Shaping a nanobody against a DUF4391 protein

A tryptophan flanked by lysines is the landmark of this site on the target, a DUF4391 domain-containing protein from Flavobacteriaceae. It sits on a strand, with neighbouring strands, helices and loops completing the surface. The binder is a nanobody of 125 residues that reaches the site through its loops CDR1, CDR2 and CDR3. All structures and outcomes here are computed, not measured, and real binding may differ.

Target sequence: MNYFQLPSQTIKDKSIPKKAFYEYTTSKQKQLFIDVVDKIKWQYKLASDTINLEGIEVQEIQVFEINLKQKKNIESVLPIIEKAIPYHIIFMISFNDEVMLYTSQKHAHPVNENNSVVDWIFKTDWFNRSLRKYTINLKESLDKIFSDFCFQLSNNSDPGSKKNLKELIEKEQKIQELKNQIIRLEAQIKRTKQFNRKQPLNGTLNQLKIELKSII

Starting nanobody: DVQLVESGGGLVQPGGSLRLSCAASGFISSVRVMGWFRQAPGKEREFIGAIIIVLQYIYYAVSEKGRFTISRDNSKNTLYLQMNSLRPEDTAVYYCAAASLSPWGGYKEEDFKYWGQGTLVTVSS

Predicted structure:
């Protein structure tokens, strides 16, 4: 099933045995592979030799399809696959006619460059694959291909502005921080019974909500 | 820790063939990439090629002219380098190396954390 409709030169279409990852799993993660994952397919390779585009920070992008036996959350096993492959990965997770997309931006660990640190995870809800909401646009560079894909998966629509992945991630982090502060403050207000102690908290809550709206 | 031990080096005539082996042992679960390098006398260490273990994806250096073939026996955790049509300029110490992840710059020497002691290949008549 060719959701992204990428050029034939990019097609790998290679089944990867689930057992190839078992050595890297906890017992619980291994059971998820056995019970929930049906097939793992390395579907596309996006690299200079397949698309004639280079990257500076993104050298290659591998596109995987993971077919499920049942519609269950498998996000805990995706890092296992990512750590085994030293490239950026786009996952398409499928069950029947529905798919979700998942990818992560990573950088080298500052102390041990052979390890990576996840900067942010971009993912979608489940959607019907016939809608074709998301695309991989093979333009400019591998860095731009990857950042464009991450922008599509984010809820940040900022047309006409110059976008880069670092700025996108910083914005997503700020949004999450504000949301978390609002949640904590709402809980504190609910626990506060005296009106004169509530009023300053409601003022702060309003300011946080205004700030959040200004960024979204 | 991961231990890498190369073997199979030796003296060979021009046009000959050799097969190098690299046995991996120890904390093998941390190894995701294995590769071959070589260092001729007085020269910098040169990348030959590497394998991404889970994909069986073999990448060769651009300078490689197709005389060398990398393979791996997963059951023995052993990496091989088959060298054919050997020339005097292939004389070098050949090193096996292993990595857990690489930074987004590809297969540079500094990306490989674990190294073998090397095996000498001499191509001479």
């Amino acid at each position: 099933m060719n959701y992204f409709q990428l050029p034939s030169q990019t097609i790998k279409d290679k089944s990867i045995p689930k057992k190839a990852f078992y050595e890297y799993t906890t017992s619980k993660q291994k059971q998820l592979f056995i019970d929930v994952v049906d097939k793992i397919k390395w579907q596309y390779k996006l690299a200079s030799d397949t698309i004639n585009l280079e990257g500076i920070e993104v050298q290659e992008i591998q596109v995987f399809e993971i077919n499920l036996k049942q519609k269950k959350n498998i996000e805990s096993v995706l890092p296992i696959i990512e750590k085994a492959i030293p490239y950026h990965i786009i996952f398409m997770i499928s069950f029947n006619d529905e798919v979700m997309l998942y990818t992560s931006q990573k950088h080298a660990h500052p102390v041990n460059e052979n390890n990576s640190v996840v900067d942010w995870i971009f993912k979608t809800d489940w959607f019907n694959r016939s809608l074709r909401k998301y695309t991989i646009n093979l333009k400019e560079s591998l860095d731009k291909i990857f950042s464009d894909f991450c922008f599509q998966l984010s809820n940040n629509s900022d047309p006409g502005s110059k976008k880069n992945l670092k700025e996108l991630i910083e914005k997503e982090q700020k949004i999450q921080e504000l949301k978390n502060q609002i949640i904590r403050l709402e809980a504190q207000i609910k626990r506060t019974k005296q009106f004169n102690r509530k009023q300053p908290l409601n003022g702060t809550l309003n300011q946080l909500k205004i700030e959040l709206k200004s960024i979204i | 820790d991961v231990q890498l031990v190369e073997s199979g080096g030796g003296l060979v005539q021009p046009g000959g063939s050799l097969r190098l082996s690299c046995a991996a042992s120890g904390f093998i679960s941390s190894v995701r990439v294995m590769g071959w390098f070589r260092q001729a006398p007085g020269k910098e260490r040169e990348f030959i090629g590497a394998i991404i273990i889970v994909l069986q994806y073999i990448y060769y250096a651009v300078s490689e002219k197709g005389r060398f073939t990398i393979s791996r026996d997963n059951s023995k955790n052993t990496l091989y380098l088959q060298m054919n049509s050997l020339r005097p300029e292939d004389t070098a110490v050949y090193y096996c190396a292993a990595a857990s992840l690489s930074p987004w710059g590809g297969y540079k020497e500094e990306d490989f954390k674990y190294w073998g002691q090397g095996t000498l290949v001499t191509v001479s008549s």

Numbering runs sequentially along each chain, without an antibody scheme. Every substitution is in the binder, and each step is compared with the parent sequence, the best design up to that point.

Does R32V+G106E bring stronger predicted binding than the parent sequence? R32 in CDR1 rests against target K83 and A84 and hydrogen-bonds to the K83 backbone, while G106 in CDR3 has no steady contact. No, predicted binding weakens, and the parent sequence stays. The variant cannot be placed reliably. Valine lacks arginine's reach and hydrogen-bonding side chain, which may matter, but replacing a flexible glycine could also disturb CDR3.

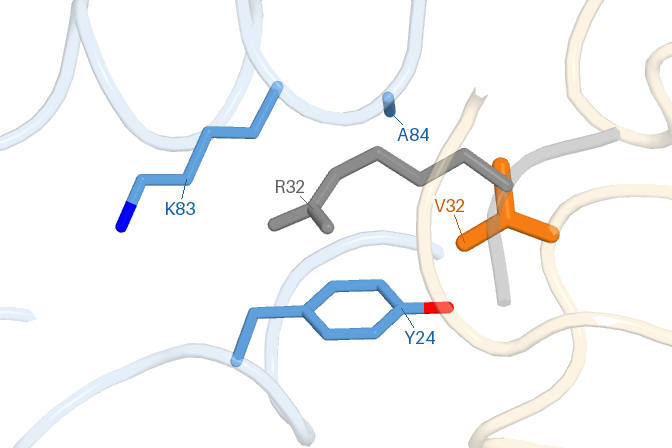
R32V beside target Y24, K83 and A84, with the old side chain gray, the new one orange and target residues blue. Dashes in these pictures mark polar contacts in a single prediction; the text goes by what most predictions agree on, which may be fewer bonds.

What is the best estimate for L55T+L101N: stronger, weaker or preserved binding? L55 in CDR2 nestles among target I16, W42, F64 and I85, its backbone bonded to K14, and L101 in CDR3 touches target N115. Much weaker, by this estimate, so both substitutions are dropped. No dependable complex emerges. A small polar threonine probably suits that hydrophobic patch poorly, though its effect is not isolated.

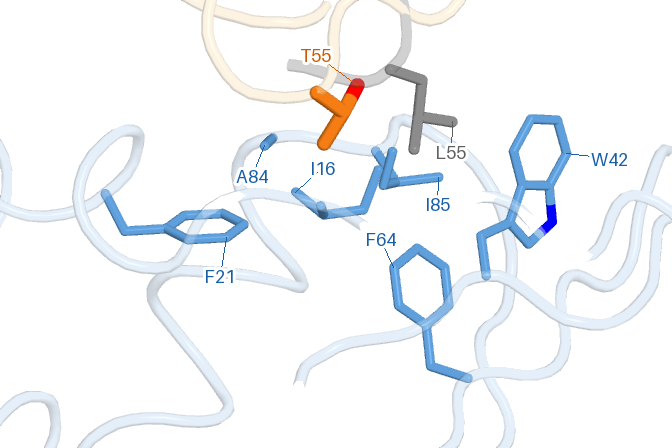
L55T among target I16, F21, W42, F64, A84 and I85.

Does S29Y+P103L leave the nanobody binding better or worse? S29 in CDR1 lies against target E23, and P103 in CDR3 grazes target N114. Neither; predicted binding looks about equal, and the parent sequence stands. Y29 still meets target E23, and L103 just brushes target P86, so the added bulk seems to find little new surface.

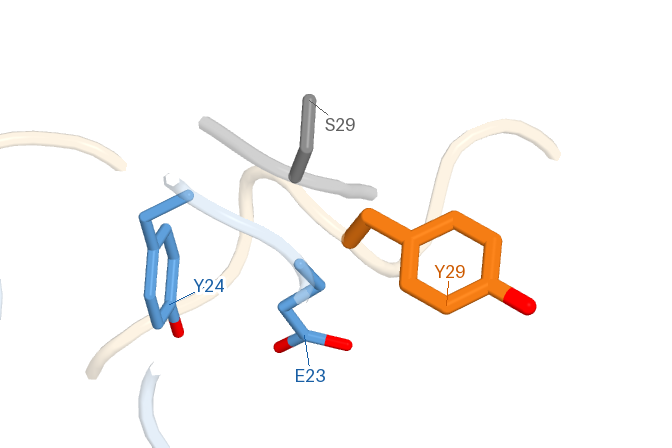
S29Y next to target E23 and Y24.

Is S100Q+Y107F expected to bind more strongly? Both positions are in CDR3, where S100 has no lasting contact and Y107 hydrogen-bonds to target Y87. No; modelled binding matches the parent sequence, which is retained. Neither new residue holds a contact. Binder I52 loses touch with target Y87, while binder G105 gains a backbone hydrogen bond with target P86, so gains and losses may cancel.

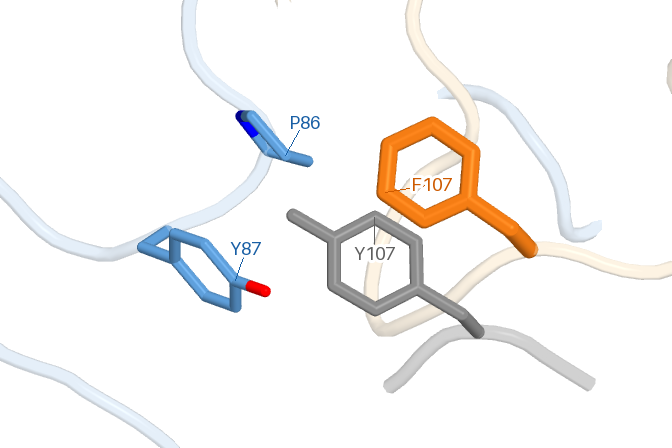
Y107F with target P86 and Y87.

Would S29Y+P103K strengthen, weaken or preserve binding? It again replaces the serine beside target E23 and the proline at the edge of target N114. It weakens it greatly, by this estimate, and is discarded. The prediction settles on no clear arrangement. Since S29Y is tolerated alongside P103L, the lysine is the likely cause, perhaps because its charge is hard to accommodate here.

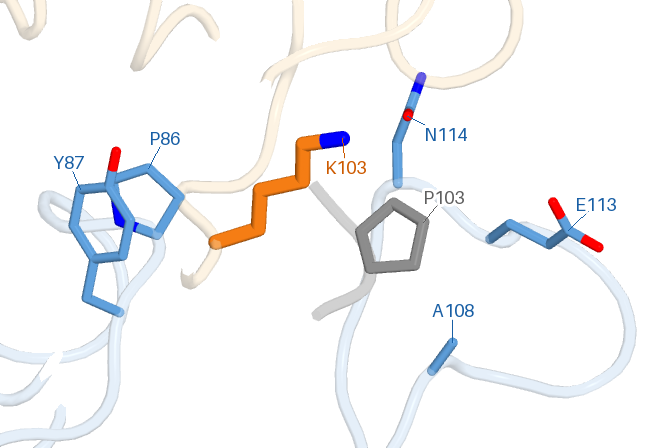
P103K laid onto the parent's pose, with target P86, Y87, A108, E113 and N114.

Is binding better or worse with V54F+L101Y? V54 in CDR2 sits against target F21, and L101 against target N115. Far worse, in the prediction, so the pair is left behind. With no trustworthy placement to inspect, one possibility is that an aromatic ring crowds a space that fits valine, though the tyrosine may contribute.

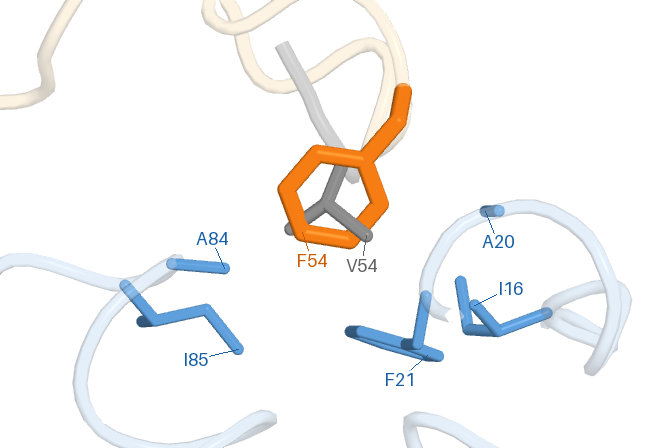
V54F facing target I16, A20, F21, A84 and I85.

Does V54F+L101H, replacing the same contacts with target F21 and N115, improve on the parent sequence? No, computed binding weakens, and neither substitution is kept. The binding arrangement is again uncertain. The loss is smaller with histidine than with tyrosine at binder position 101, so that position appears to matter, while the shared phenylalanine remains a suspect.

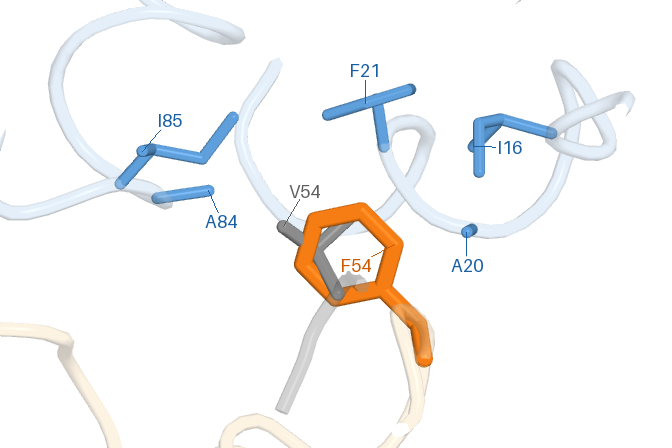
V54F in this pairing, with target I16, A20, F21, A84 and I85.

What is the estimated effect of I52L+S102Y? I52 in CDR2 leans on target P86 and Y87, and S102 in CDR3 skims target P86 and N114. Binding is expected to weaken sharply, and the parent sequence stays. No reliable complex is found. Tyrosine may be too large so near the target's proline loop, or leucine's different branching may spoil the fit against it.

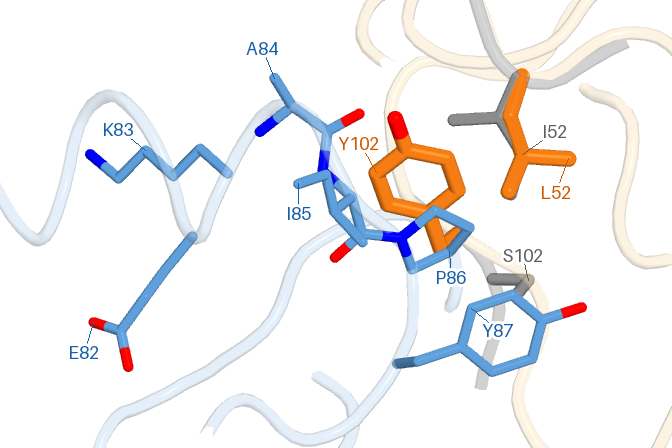
I52L+S102Y laid onto the parent's pose, with target E82, K83, A84, I85, P86 and Y87.

Does the nanobody fare better or worse with S100Y+F112A, at two CDR3 positions without steady target contacts? Neither; predicted binding is about the same, and the pair is not adopted. The new residues also stay clear of the target. Binder L101 gains contact with target A84, I85 and P86, but binder R32 loses its bond to target K83, and binder W104 leaves target Y87. The loops seem to rearrange without net benefit.

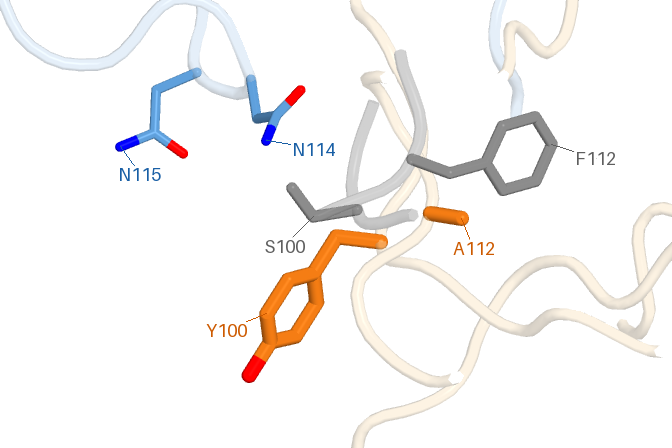
S100Y+F112A with target N114 and N115.

Does stronger binding result from V54A+L101T, which shrinks the side chains touching target F21 and N115? No, predicted binding falls steeply, and the parent sequence is unchanged. The variant has no well-defined position on the target. Both larger and smaller replacements for binder V54 accompany losses, suggesting a close fit for valine, although position 101 changes each time too.

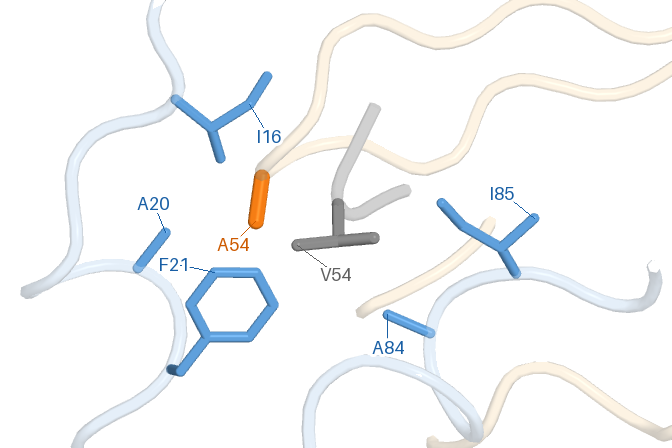
V54A near target I16, A20, F21, A84 and I85.

Is S29M+Y57F likely to strengthen, weaken or preserve binding? S29 touches target E23, while Y57 in CDR2 lies against target W42, K45, E60 and Y87, hydrogen-bonding to K45 and E60. It weakens it greatly, by this estimate, and is set aside. The new contacts cannot be read with confidence. Removing the hydroxyl plausibly leaves those charged target residues without a polar partner, though methionine may share the blame.

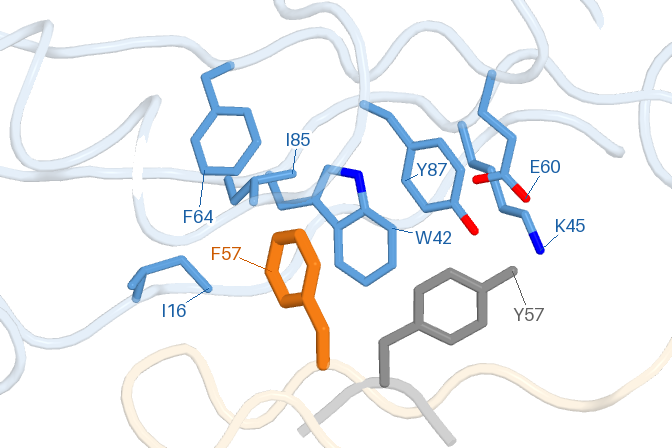
Y57F among target I16, W42, K45, E60, F64, I85 and Y87.

Does L55I+Y57E leave binding better or worse? It alters both the leucine among target I16, W42, F64 and I85 and the tyrosine bonded to target K45 and E60. Far better, as predicted, and this becomes the parent sequence. I55 keeps the backbone bond to target K14 and the contacts with I16, W42 and I85, though not F64. E57 still touches target W42 and forms salt bridges with K12, K14 and K45.

Nearby, the backbone of binder Q56 bonds to target K14, and binder Y59 takes up contact and a hydrogen bond with target E60, while binder I52 loses target Y87. Placing a negative charge among the lysines is the likeliest reason for the gain, but neither substitution is tested alone.

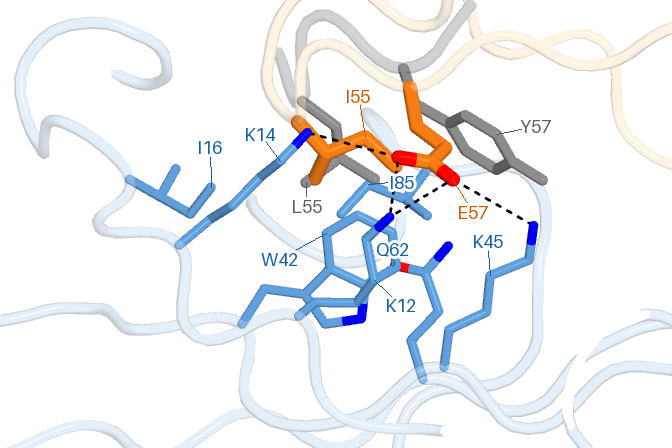
L55I+Y57E with target K12, K14, I16, W42, K45, Q62 and I85.

Does W104R+D111A bring stronger binding than this new parent sequence? In CDR3, W104 spreads across target P86, Y87, H88, K106, A108 and S116, and D111 rests on target N114. No; computed binding is about level, so the pair is not carried forward. R104 lies along target K106 and bonds to its backbone, while A111 hardly reaches N114. Salt bridges from binder E57 to target K45 and from binder K108 to target E113 disappear. The contacts do not explain why these losses cost so little.

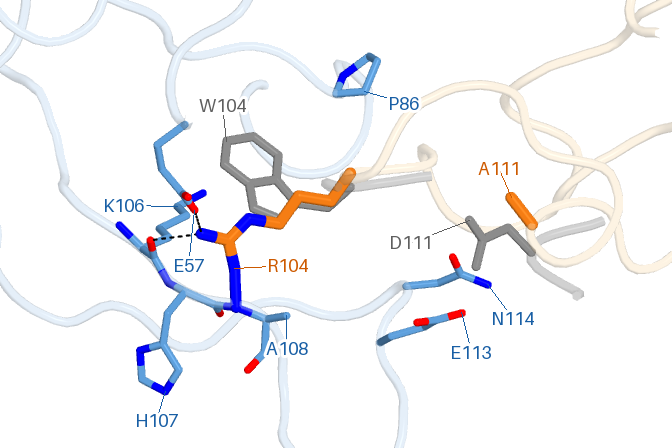
W104R+D111A with the target's own E57, P86, K106, H107, A108, E113 and N114.

What is the best estimate for L101T+S102A? In the current parent sequence, L101 touches target N114, and S102 lies on target A84, I85 and P86. It strengthens binding, by this estimate, and both substitutions are kept. T101 only grazes N114, A102 retains the serine's contacts, and binder W104 gains a backbone-to-backbone hydrogen bond with target N114. Alanine may suit the nonpolar patch better, or the smaller threonine may let the loop settle. L101T also appears in the earlier loss with V54A, which points toward V54A there, although the parent sequence differs.

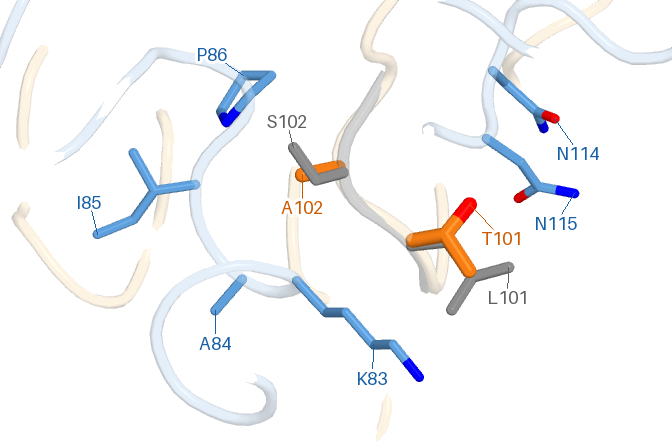
L101T+S102A beside target K83, A84, I85, P86, N114 and N115.

The best design overall carries L55I+Y57E+L101T+S102A. It is predicted to bind far better than the starting nanobody, with a confidently modelled interface.

Final nanobody: DVQLVESGGGLVQPGGSLRLSCAASGFISSVRVMGWFRQAPGKEREFIGAIIIVIQEIYYAVSEKGRFTISRDNSKNTLYLQMNSLRPEDTAVYYCAAASTAPWGGYKEEDFKYWGQGTLVTVSS

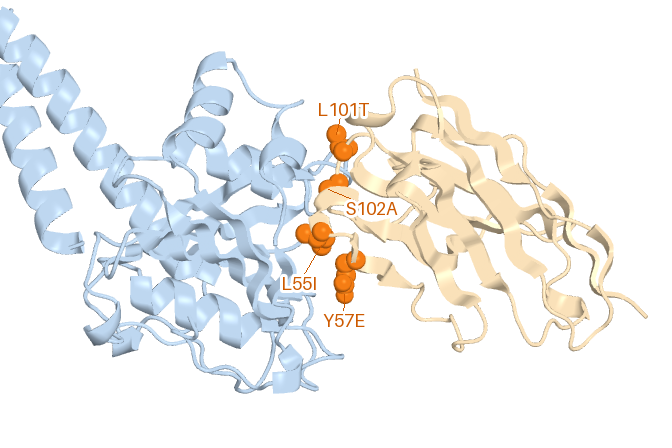
The whole final complex, with the target pale blue, the binder pale orange and side chains that differ from the start as orange spheres.

What does this target want from a binder? The predictions favor a CDR2 that combines compact hydrophobic side chains with a well-placed acid. Binder I52 sits on target P86, V54 on target F21, A84 and I85, and I55 on target I16, W42 and I85. Binder E57 faces target K12, K14 and K45, while Y59 hydrogen-bonds to target E60 and Q62. In CDR3 they favor the small pair T101 and A102, with alanine over target A84 to P86 and the loop's backbone bonded to target E113 and N114. Binder W104 covers a broad surface and Y107 bonds to target Y87, yet variants replacing either hold about level.

The predictions argue against a polar residue at binder position 55, a purely nonpolar ring at 57, resizing V54, shortening R32, bulk at 102 and lysine at 103. Each of these cautions comes from paired substitutions, so each remains an inference.